# A Nanobody Interface on the Transcription Antitermination Factor NusB

The target is the transcription antitermination factor NusB from *Algiphilus*; the sequence used may be one domain of the protein.

Target sequence: MGGRRTVNDSGAPKGRGQKAQGPSRRGLARRLTVQALYHWLVNEAPAEQILREFREDPGLGRADGNYFDELLRAITADVTHITQTFAPHLDRPLEELDPTERAILLVGTFELMAKPDVPWRVVVNESVNLTKMFGGVDESYRFVNGVLDRVAHDVRAEHVRAGL

Starting binder, a nanobody numbered sequentially along the chain shown: DVQLQASGGGSVQAGGSLRLSCVASQNISIFNSIGWYRQVPGSQRERVALIFFGGITYAGSVEGRFTISRDNAKNSIYLQMNNLKPEDSAVYYCRAFLDDIYWGQGTQVTVSS

Computed backbone of the complex, before any changes:
């Protein structure tokens, strides 16, 4: 019982000298999912074709392929419901949303709705990083943060109130 | 610290070509994404072409006319811009993302009819 939280003179183990550290396997899976959803939203290719094409790229073998597969399948199967969950919090019509931002909101909203094992602040922070990586317009990560914060209050009210 | 130096802007007639270059102060393979954005006065900077984990994406308005490429040995990326149109006139910025966003200085592209 006394060994947990006994990291004395360090910040978090990742906070020291690791500014260039690469993303986790799940973080890479989220990146893949955003890319795949972008293609799905702007092209008419079936999700199964996109899954096959993305999994066959040898540069993508470092991602959690099972998590990528799960995310893409679940989101494309339930896109209307996921969209209805975040759309009330938009400051503009849905059709004016850049497809990259829409893809990021789909992933973040889905994780908030369906992945209680991922803390809501982690979901929001990962979505902000994805927006910084792929964003269609400058500063869109502030918009994504605001929308997903409100979604978290809707779908995880007890965790948000408890700080979980 | 990440520094990005963009060059290659200029004036051309519609239908012409330009090649933009961006030299990074660090090995460009470390970036989670790197590419080109552009800005018309009064608007936000918008993505033109981006190299990222697993791929390349282009704005729909430039697809088929613009090609982004990289040369790791020179720590550089390029934007080959063909069949230029007046609506391509903008300030073009090199942008990279690692743990934060880094911008180069703008280079003006002006396309006259």
């Amino acid at each position: 019982m006394g060994g947990r939280r006994t990291v004395n003179d360090s910040g978090a183990p990742k906070g020291r000298g690791q500014k260039a550290q690469g993303p986790s396997r799940r973080g890479l899976a989220r990146r893949l999912t955003v890319q795949a959803l972008y293609h799905w939203l702007v092209n008419e290719a079936p999700a199964e074709q996109i899954l096959r094409e993305f999994r066959e790229d040898p540069g993508l073998g470092r991602a959690d392929g099972n998590y990528f597969d799960e995310l893409l399948r679940a989101i494309t199967a339930d896109v209307t419901h996921i969209t209805q969950t975040f759309a009330p919090h938009l400051d503009r019509p849905l059709e004016e949303l850049d497809p990259t931002e829409r893809a990021i909101l789909l992933v973040g909203t889905f994780e908030l709705m369906a992945k209680p094992d991922v803390p809501w602040r982690v979901v929001v922070n990962e979505s902000v990083n994805l927006t910084k990586m792929f964003g269609g317009v400058d500063e869109s990560y502030r918009f994504v943060n605001g929308v997903l914060d409100r979604v978290a209050h809707d779908v995880r009210a007890e965790h948000v109130r408890a700080g979980l | 610290d990440v520094q990005l130096q963009a060059s290659g802007g200029g004036s051309v007639q519609a239908g012409g070509s330009l090649r933009l270059s961006c030299v990074a102060s660090q090995n460009i393979s470390i970036f989670n994404s790197i590419g080109w954005y552009r800005q018309v006065p009064g608007s936000q900077r918008e993505r033109v072409a981006l190299i990222f984990f697993g791929g390349i994406t282009y704005a729909g308005s430039v697809e088929g006319r613009f090609t982004i490429s990289r040369d790791n040995a020179k720590n550089s990326i390029y934007l080959q811009m063909n069949n230029l149109k007046p609506e391509d006139s903008a300030v073009y910025y090199c942008r990279a993302f690692l743990d934060d966003i880094y911008w180069g200085q703008g280079t003006q592209v002006t396309v006259s009819s």

Every structure and every verdict on binding below comes from computational prediction; none has been measured.

## The end of CDR2 and the aromatic residue of CDR3

The first variant carries Thr57Ile, in CDR2 of the binder. Summary for Thr57Ile: a predicted improvement. In the starting design, Thr57 only grazes the target's Tyr38. Ile57 still touches Tyr38 lightly, and adds light contacts with the target's Thr100 and Phe134. A plausible reason is that isoleucine offers more nonpolar surface than threonine to the aromatic rings nearby. The edit is kept, and this design becomes the parent, the best design so far, against which the next variant is compared.

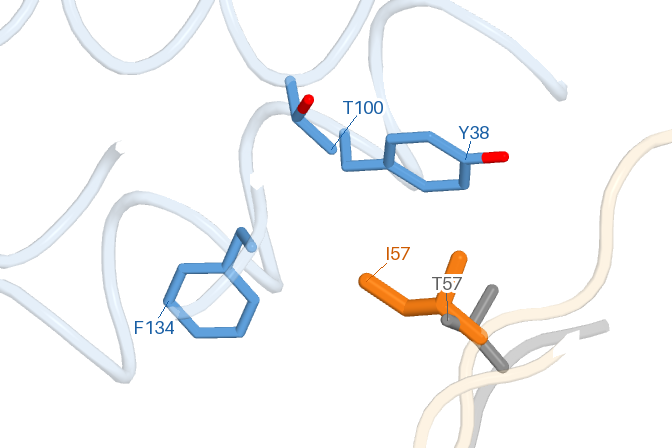
Close-up of Thr57Ile, with the old side chain in gray, the new one in orange and the target's Tyr38, Thr100 and Phe134 in blue. In every panel, a dashed line is a polar contact in that particular model; the text counts only contacts that most of the models share.

The next variant makes the edit Phe97Ser, in CDR3. Following Phe97Ser, the complex with the target is predicted to be far less stable. In the parent, Phe97 packs against Lys132 and Met133 of NusB, whereas Ser97 keeps only a slight contact with Lys132. Elsewhere, binder residues Gln44 and Arg45 lose their hydrogen bonds to the backbone of the target's Asp138, and Arg45 no longer packs against that residue. The likely cause is the loss of a large aromatic side chain, since serine is too small and polar to replace its packing. The parent is unchanged.

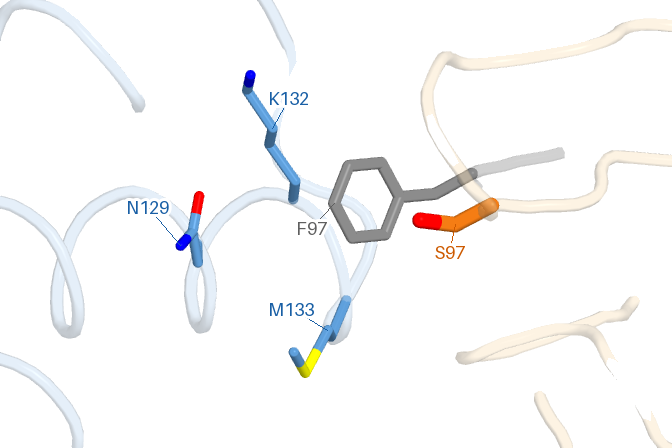
Close-up of Phe97Ser with the target's Asn129, Lys132 and Met133.

Position 57 is then edited again, as Ile57Trp. Its expected consequence for complex formation with NusB is a large loss. Trp57 packs against the target's Tyr38 and forms a hydrogen bond to it, which looks favorable in isolation. However, the light contacts that Ile57 made with Thr100 and Phe134 disappear, and the whole binder shifts on the target. Tryptophan may simply be too bulky for the parent's placement. Ile57 stays.

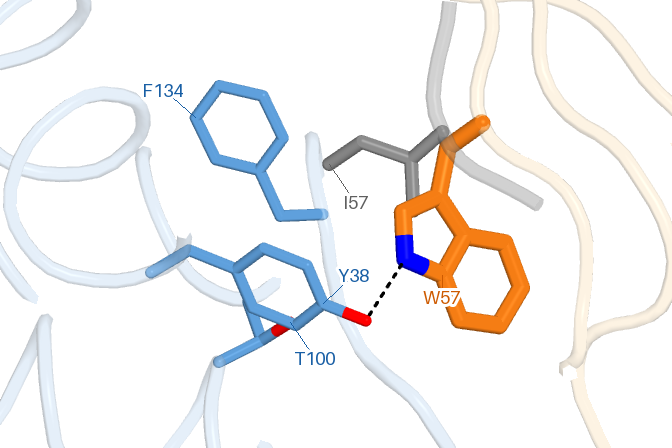
Close-up of Ile57Trp with the target's Tyr38, Thr100 and Phe134.

## CDR1 and the CDR3 loop

In CDR1, the variant Ser33Val replaces a small polar residue with a nonpolar one. Summary for Ser33Val: a predicted setback. The side chain of Ser33 hydrogen-bonds to the backbone of the target's Met133 and also packs against that residue. Val33 packs against both Met133 and Phe134, but its side chain cannot form a hydrogen bond, which probably accounts for part of the loss. The pose also shifts. Binder residues Phe53 and Ile57 gain packing on the target's Asp57 and Thr100. In exchange, Asn32 loses its packing on Met133, Ile101 its packing on Tyr141, and Gln44 its hydrogen bond to the backbone of Asp138. The parent keeps Ser33.

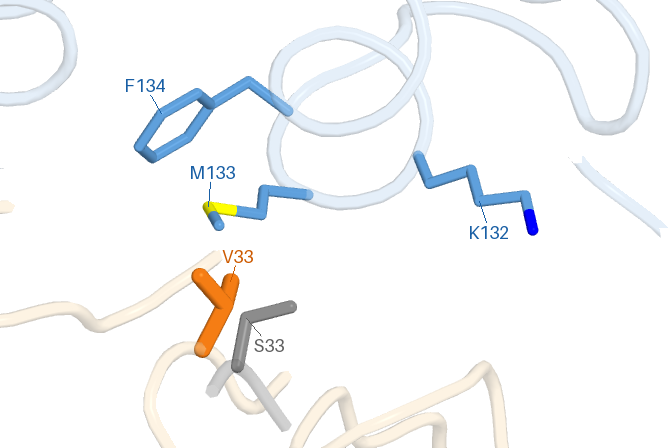
Close-up of Ser33Val with the target's Lys132, Met133 and Phe134.

The variant Asp100Glu, in CDR3, lengthens an acidic side chain and preserves its charge. Following Asp100Glu, the complex with the target is predicted to be about equally stable. Asp100 has no steady contact with NusB in the parent, and Glu100 manages only a light touch on the target's Lys132. So weak a contact may be too little to alter the outcome, even between opposite charges. The edit is not carried forward.

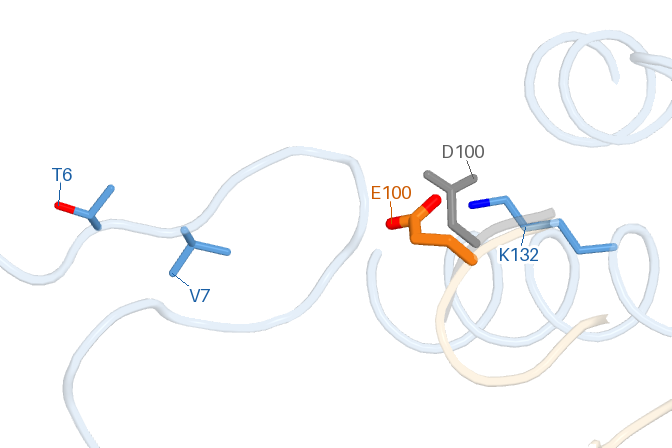
Close-up of Asp100Glu with the target's Thr6, Val7 and Lys132.

Phe97Leu returns to the aromatic position of CDR3 with a side chain that is still nonpolar. Its modelled consequence for complex formation with the target is a loss. Leu97 continues to pack against Lys132 and Met133 of NusB, so the contacts at the edited position look much the same. The differences lie nearby: in the binder, Ser33 no longer packs on Met133, and Ile101 no longer packs on Tyr141. Leucine lacks the broad aromatic face of phenylalanine, which may leave this part of the interface less well filled. Phe97 is retained.

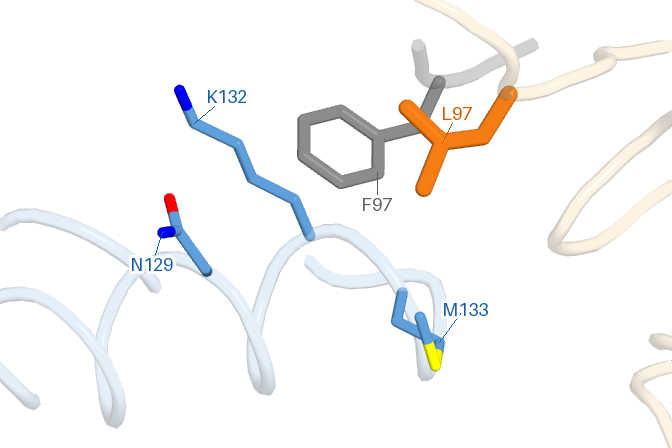
Close-up of Phe97Leu with the target's Asn129, Lys132 and Met133.

The variant Tyr58Met exchanges an aromatic residue of CDR2 for a flexible nonpolar one. Summary for Tyr58Met: a neutral change, as predicted. Both Tyr58 and Met58 make only light contact with the target's Tyr38. With so little of either side chain engaged, the substitution probably has little to disturb. The parent remains as it was.

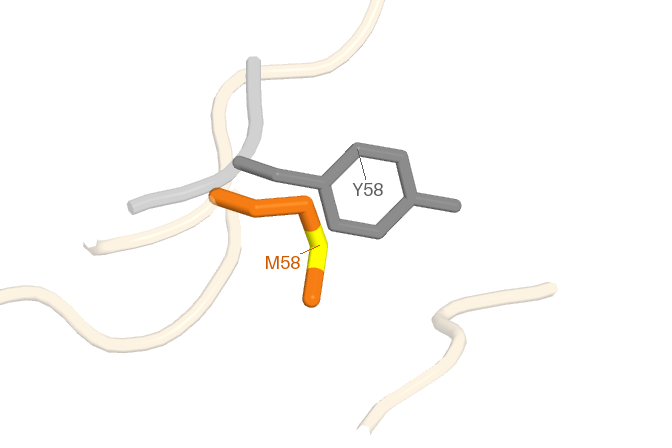
Close-up of Tyr58Met, where no target residue is close enough to be drawn.

Ile101Ala shortens a nonpolar side chain in CDR3. Following Ile101Ala, the complex with the target is predicted to be less stable. Ile101 packs against the target's Lys132 and Tyr141, while Ala101 has no steady contact with NusB. The pose shifts as well: Gln44 gains a hydrogen bond to the target's Glu139, but Ser33 loses its packing on Met133, and Arg45 loses both its backbone hydrogen bond to Asp138 and its packing there. The simplest inference is that alanine is too small to supply the nonpolar contact that isoleucine provides. Ile101 stays.

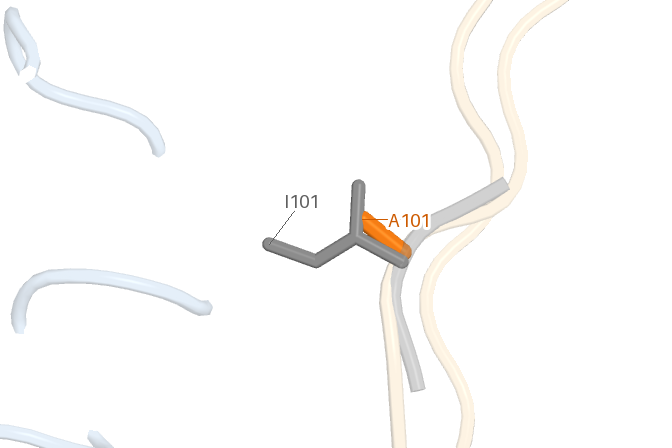
Close-up of Ile101Ala, with the old binder laid onto the new pose and no target residue close enough to be drawn.

## The tip of CDR2 and its neighbor in CDR1

Phe52Asn puts a smaller, polar side chain in CDR2. Its predicted consequence for complex formation with NusB is a gain. Phe52 packs against the target's Gln35 and Phe134, and Asn52 keeps only the packing on Phe134. Neighboring binder residues take up new contacts: Phe53 packs on Leu60 and Ala63, and Ile57 on Gln35. At the same time, Gln44 and Arg45 lose their hydrogen bonds to the backbone of Asp138, along with Arg45's packing. The smaller side chain may leave its neighbors more room, although the mixed contacts do not settle the matter. The edit is kept, so the parent now carries Thr57Ile/Phe52Asn.

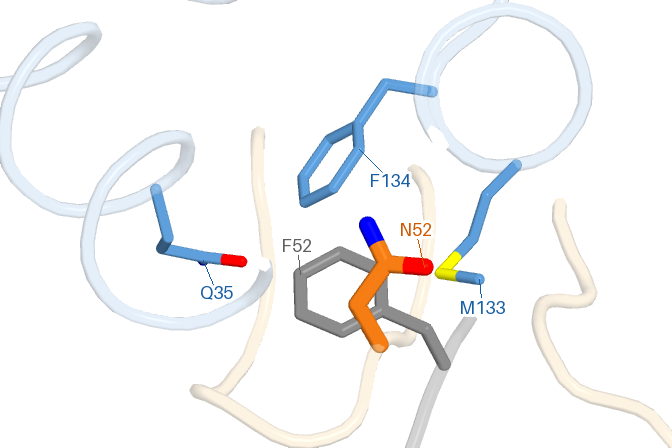
Close-up of Phe52Asn with the target's Gln35, Met133 and Phe134.

Gly55Ile adds a branched side chain farther along the same loop. Summary for Gly55Ile: a large setback in the prediction. Gly55 only brushes the target's Gln35, and Ile55 packs against it. Binder residues Gln44 and Arg45 regain hydrogen bonds to the backbone of Asp138, and Phe53 gains packing on Arg31. Against this, Phe53 loses Ala63, Ile57 loses Gln35, and the backbone of Tyr58 loses its hydrogen bond to Tyr38. A bulky residue in place of glycine may disturb the loop, at a cost that the new contacts do not repay. Gly55 is retained.

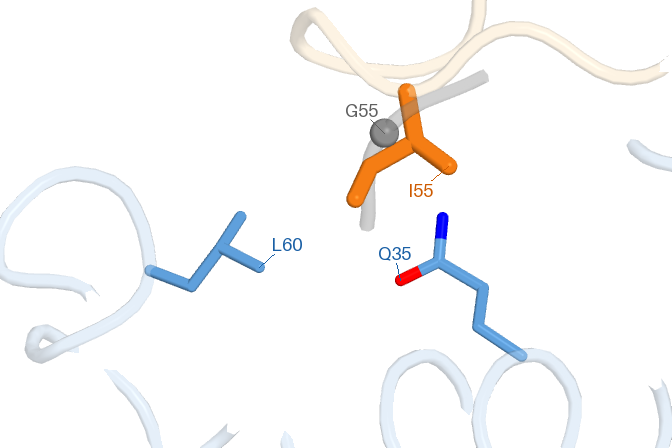
Close-up of Gly55Ile with the target's Gln35 and Leu60.

Ser33Leu tests a larger nonpolar residue in CDR1. Following Ser33Leu, the complex with the target is predicted to be far less stable. In the parent, Ser33 uses its side chain to hydrogen-bond to the backbone of Met133, and it packs on that same target residue. With Leu33, the prediction no longer settles on a reliable placement, so no new contacts can be read from it. Like valine, leucine cannot replace the hydrogen bond, and it is larger still. The parent is unchanged.

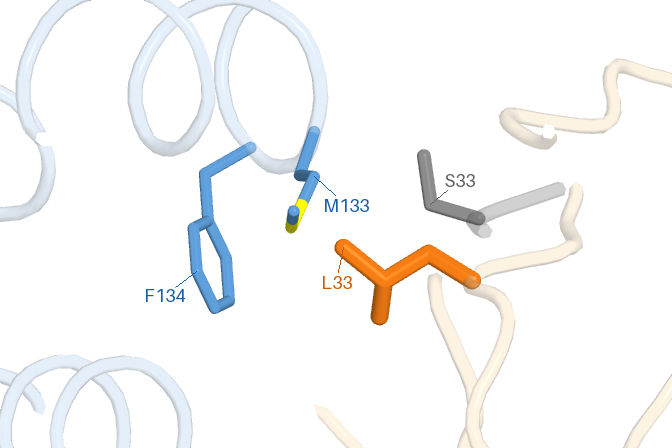
Close-up of Ser33Leu with the target's Met133 and Phe134.

Gly54Ala adds just a methyl group to CDR2. Its computed consequence for complex formation with the target is a loss. Gly54 lightly touches the target's Leu32, Gln35, Phe54 and Leu60, while Ala54 packs on Gln35. Arg45 regains its backbone hydrogen bond to Asp138, Trp103 packs on that same residue, and Phe53 reaches Arg31. However, Phe53 gives up its packing on Leu60 and Ala63, and Ile57 its packing on Tyr38. Even a small side chain here seems to rearrange the neighboring contacts unfavorably. Gly54 stays.

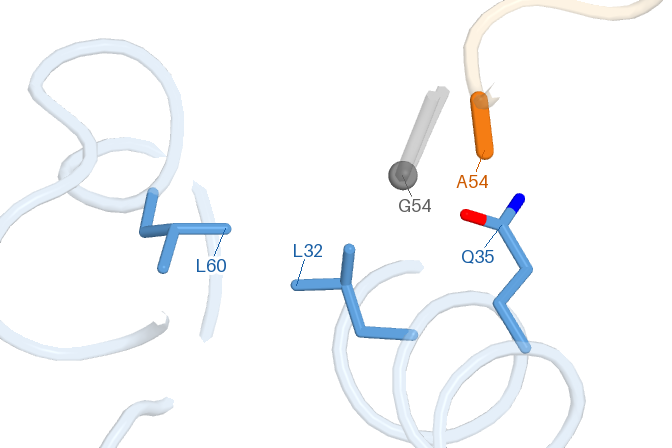
Close-up of Gly54Ala with the target's Leu32, Gln35 and Leu60.

## CDR3 against Lys132 and Met133

Phe97Leu is now repeated in the Thr57Ile/Phe52Asn parent. Summary for Phe97Leu in this setting: a large predicted setback. Phe97 again packs on Lys132 and Met133 of the target. This time the leucine variant yields no trustworthy pose, whereas in the earlier parent it kept both contacts. The inference drawn there, that leucine fills the space less well than an aromatic ring, still fits, but the contacts do not explain why the penalty is larger here. The parent keeps Phe97.

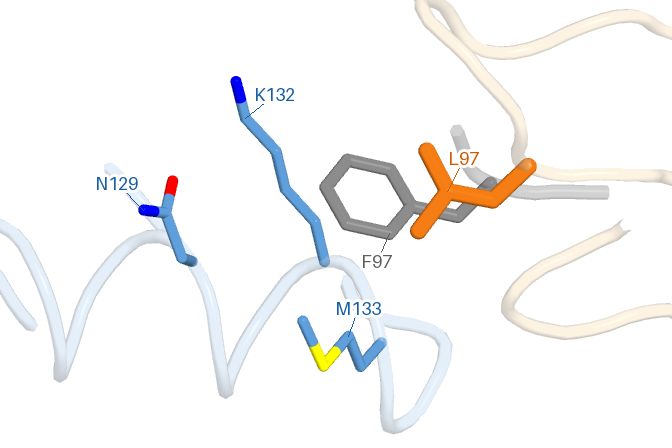
Close-up of Phe97Leu in the Thr57Ile/Phe52Asn parent, with the target's Asn129, Lys132 and Met133.

Phe97Ile places a branched nonpolar residue at the same position. Following Phe97Ile, the complex with the target is predicted to be far less stable. The packing of Phe97 on Lys132 and Met133 has no dependable counterpart, because the placement of the variant is itself uncertain. Isoleucine is nonpolar but, like leucine, smaller than phenylalanine and not aromatic, so hydrophobic character alone does not appear to be enough. Phe97 remains.

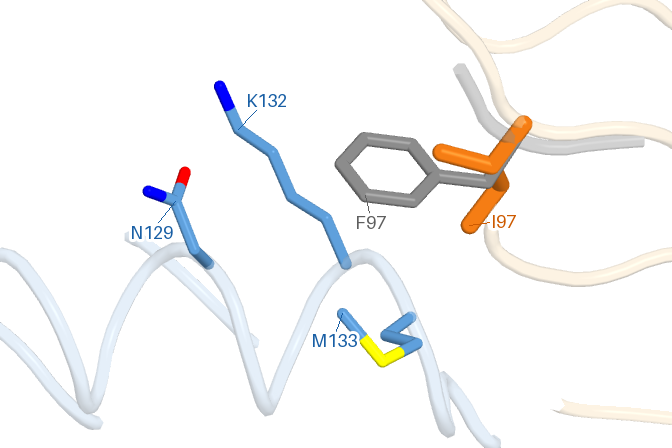
Close-up of Phe97Ile, with the variant laid onto the earlier design's pose and the target's Asn129, Lys132 and Met133 drawn.

Arg95Tyr removes a positive charge at the start of CDR3. Its expected consequence for complex formation with NusB is a large loss. The side chain of Arg95 hydrogen-bonds to the backbone of the target's Lys132. With Tyr95, the binder has no confidently predicted position, and the fate of that bond cannot be read. Tyrosine can form hydrogen bonds too, but its rigid ring probably cannot stand in for the longer, flexible arginine. Arg95 is retained.

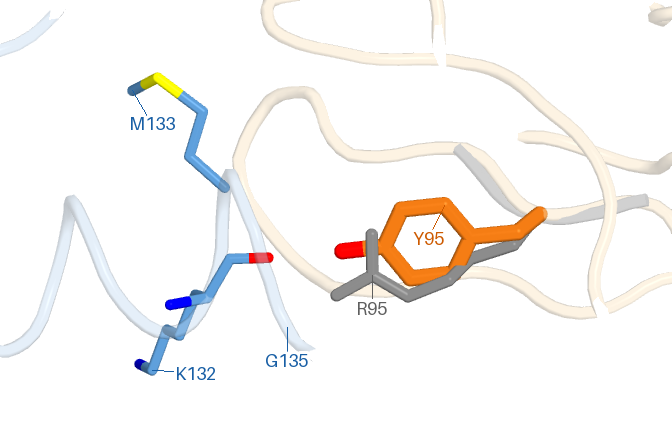
Close-up of Arg95Tyr, with the variant laid onto the earlier design's pose and the target's Lys132, Met133 and Gly135 drawn.

## CDR2 and CDR1 over the Met133–Gly136 segment

Phe53Pro replaces a large aromatic residue of CDR2 with a compact, rigid one. Summary for Phe53Pro: a predicted improvement. Phe53 packs on the target's Leu28, Leu32, Leu60, Arg62 and Ala63. The pose shifts, and Pro53 packs instead on Arg31, Met133 and Phe134. The side chains of Tyr37 and Asn52 gain hydrogen bonds to the backbones of Gly136 and Phe134, respectively. Leu50 exchanges packing on Phe134 for packing on Gly135, and Arg47 loses its hydrogen bonds to Thr100 and to the backbone of Phe134. The new polar contacts may help offset the lost packing, but the shift prevents a firm assignment. The edit is kept, and the parent is now Thr57Ile/Phe52Asn/Phe53Pro.

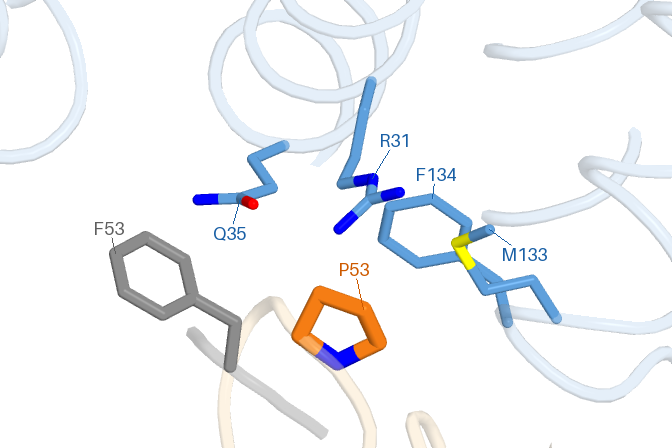
Close-up of Phe53Pro, with the old binder laid onto the new pose and the target's Arg31, Gln35, Met133 and Phe134 drawn.

Ser33Ala removes little more than a hydroxyl group from CDR1. Following Ser33Ala, the complex with the target is predicted to be far less stable. The hydrogen bond from Ser33 to the backbone of Met133 is lost, leaving Ala33 with a light touch on that residue. Arg45 gains a salt bridge and a backbone hydrogen bond with Asp138, but Asn52 loses its bond to the backbone of Phe134, Leu50 its packing on Gly135, and Tyr37 switches from the backbone of Gly136 to that of Gly135. Because alanine is close to serine in size, the missing hydroxyl is the likeliest origin of the loss. Ser33 stays.

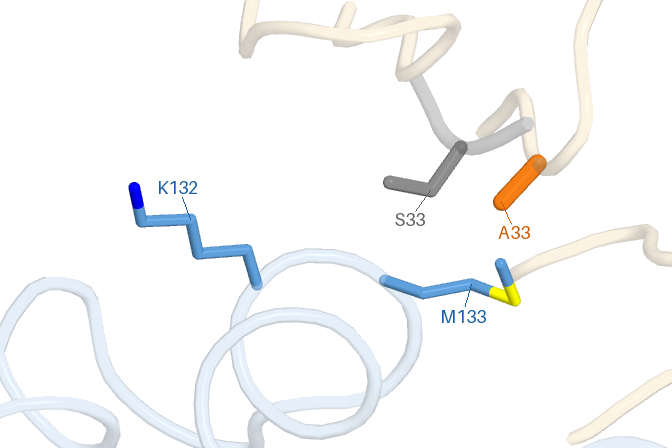
Close-up of Ser33Ala with the target's Lys132 and Met133.

Ser33Arg instead introduces a long, positively charged side chain. Its predicted consequence for complex formation with the target is a large loss. The parent's hydrogen bond from Ser33 to the backbone of Met133 cannot be traced in the variant, for which no placement is predicted with confidence. Arginine can form hydrogen bonds, so polarity alone is not sufficient; its size, or its charge near the target's Lys132, may be the obstacle. The parent is unchanged.

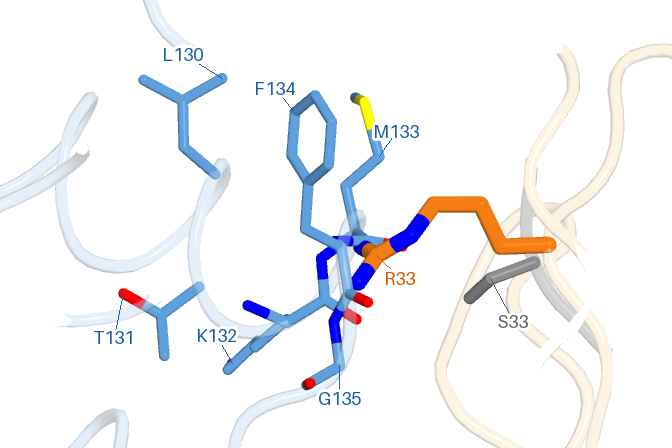
Close-up of Ser33Arg, with the variant laid onto the earlier design's pose and the target's Leu130, Thr131, Lys132, Met133, Phe134 and Gly135 drawn.

## The final complex

The best design overall is the Thr57Ile/Phe52Asn/Phe53Pro variant, predicted to bind far better than the starting nanobody and with a confidently modelled interface.

Final binder sequence: DVQLQASGGGSVQAGGSLRLSCVASQNISIFNSIGWYRQVPGSQRERVALINPGGIIYAGSVEGRFTISRDNAKNSIYLQMNNLKPEDSAVYYCRAFLDDIYWGQGTQVTVSS

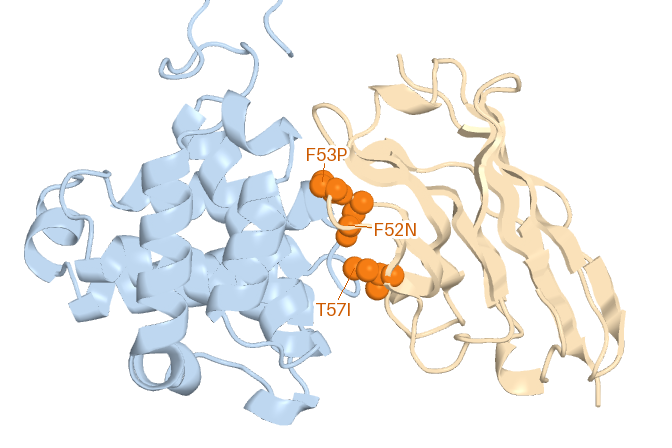
The whole final complex, with the target in pale blue, the binder in pale orange and the side chains that differ from the starting design as orange spheres.

## What this surface of NusB favors in a binder

The predictions favor a binder that combines nonpolar packing with hydrogen bonds to the target's exposed backbone between Lys132 and Val137. Position 33 calls for a small side chain that can hydrogen-bond to the backbone of Met133: serine outperforms alanine, valine, leucine and arginine. Position 97 calls for a large aromatic side chain against Lys132 and Met133, as serine, leucine and isoleucine all fall short of phenylalanine. Arg95 and Ile101 also appear important, although only one replacement was tried at each.

In CDR2, position 57 suits a medium-sized nonpolar residue: isoleucine is preferred to both threonine and tryptophan. Asn52 and Pro53 are favored over the original phenylalanines, and in the final model both contact Phe134. The Pro53 result comes with a shift of the whole binder, so it should not be read as a general preference for proline. Positions 54 and 55 are best left as glycine, since both alanine at 54 and isoleucine at 55 are predicted to weaken the complex.

Asp100 and Tyr58 tolerated the single replacements tried, but in an earlier parent. Asp100 forms a salt bridge with Lys132 in the final model, so its tolerance may no longer hold. Arg47, which pairs with the target's Asp98 there, was never varied.

What to avoid, on these predictions, is bulk at position 33 or in the glycine pair, loss of the aromatic ring at 97, and judging an edit by its own new contacts alone. Trp57, Ile55 and Ala54 all gain packing on the target, yet each is predicted to give a weaker complex.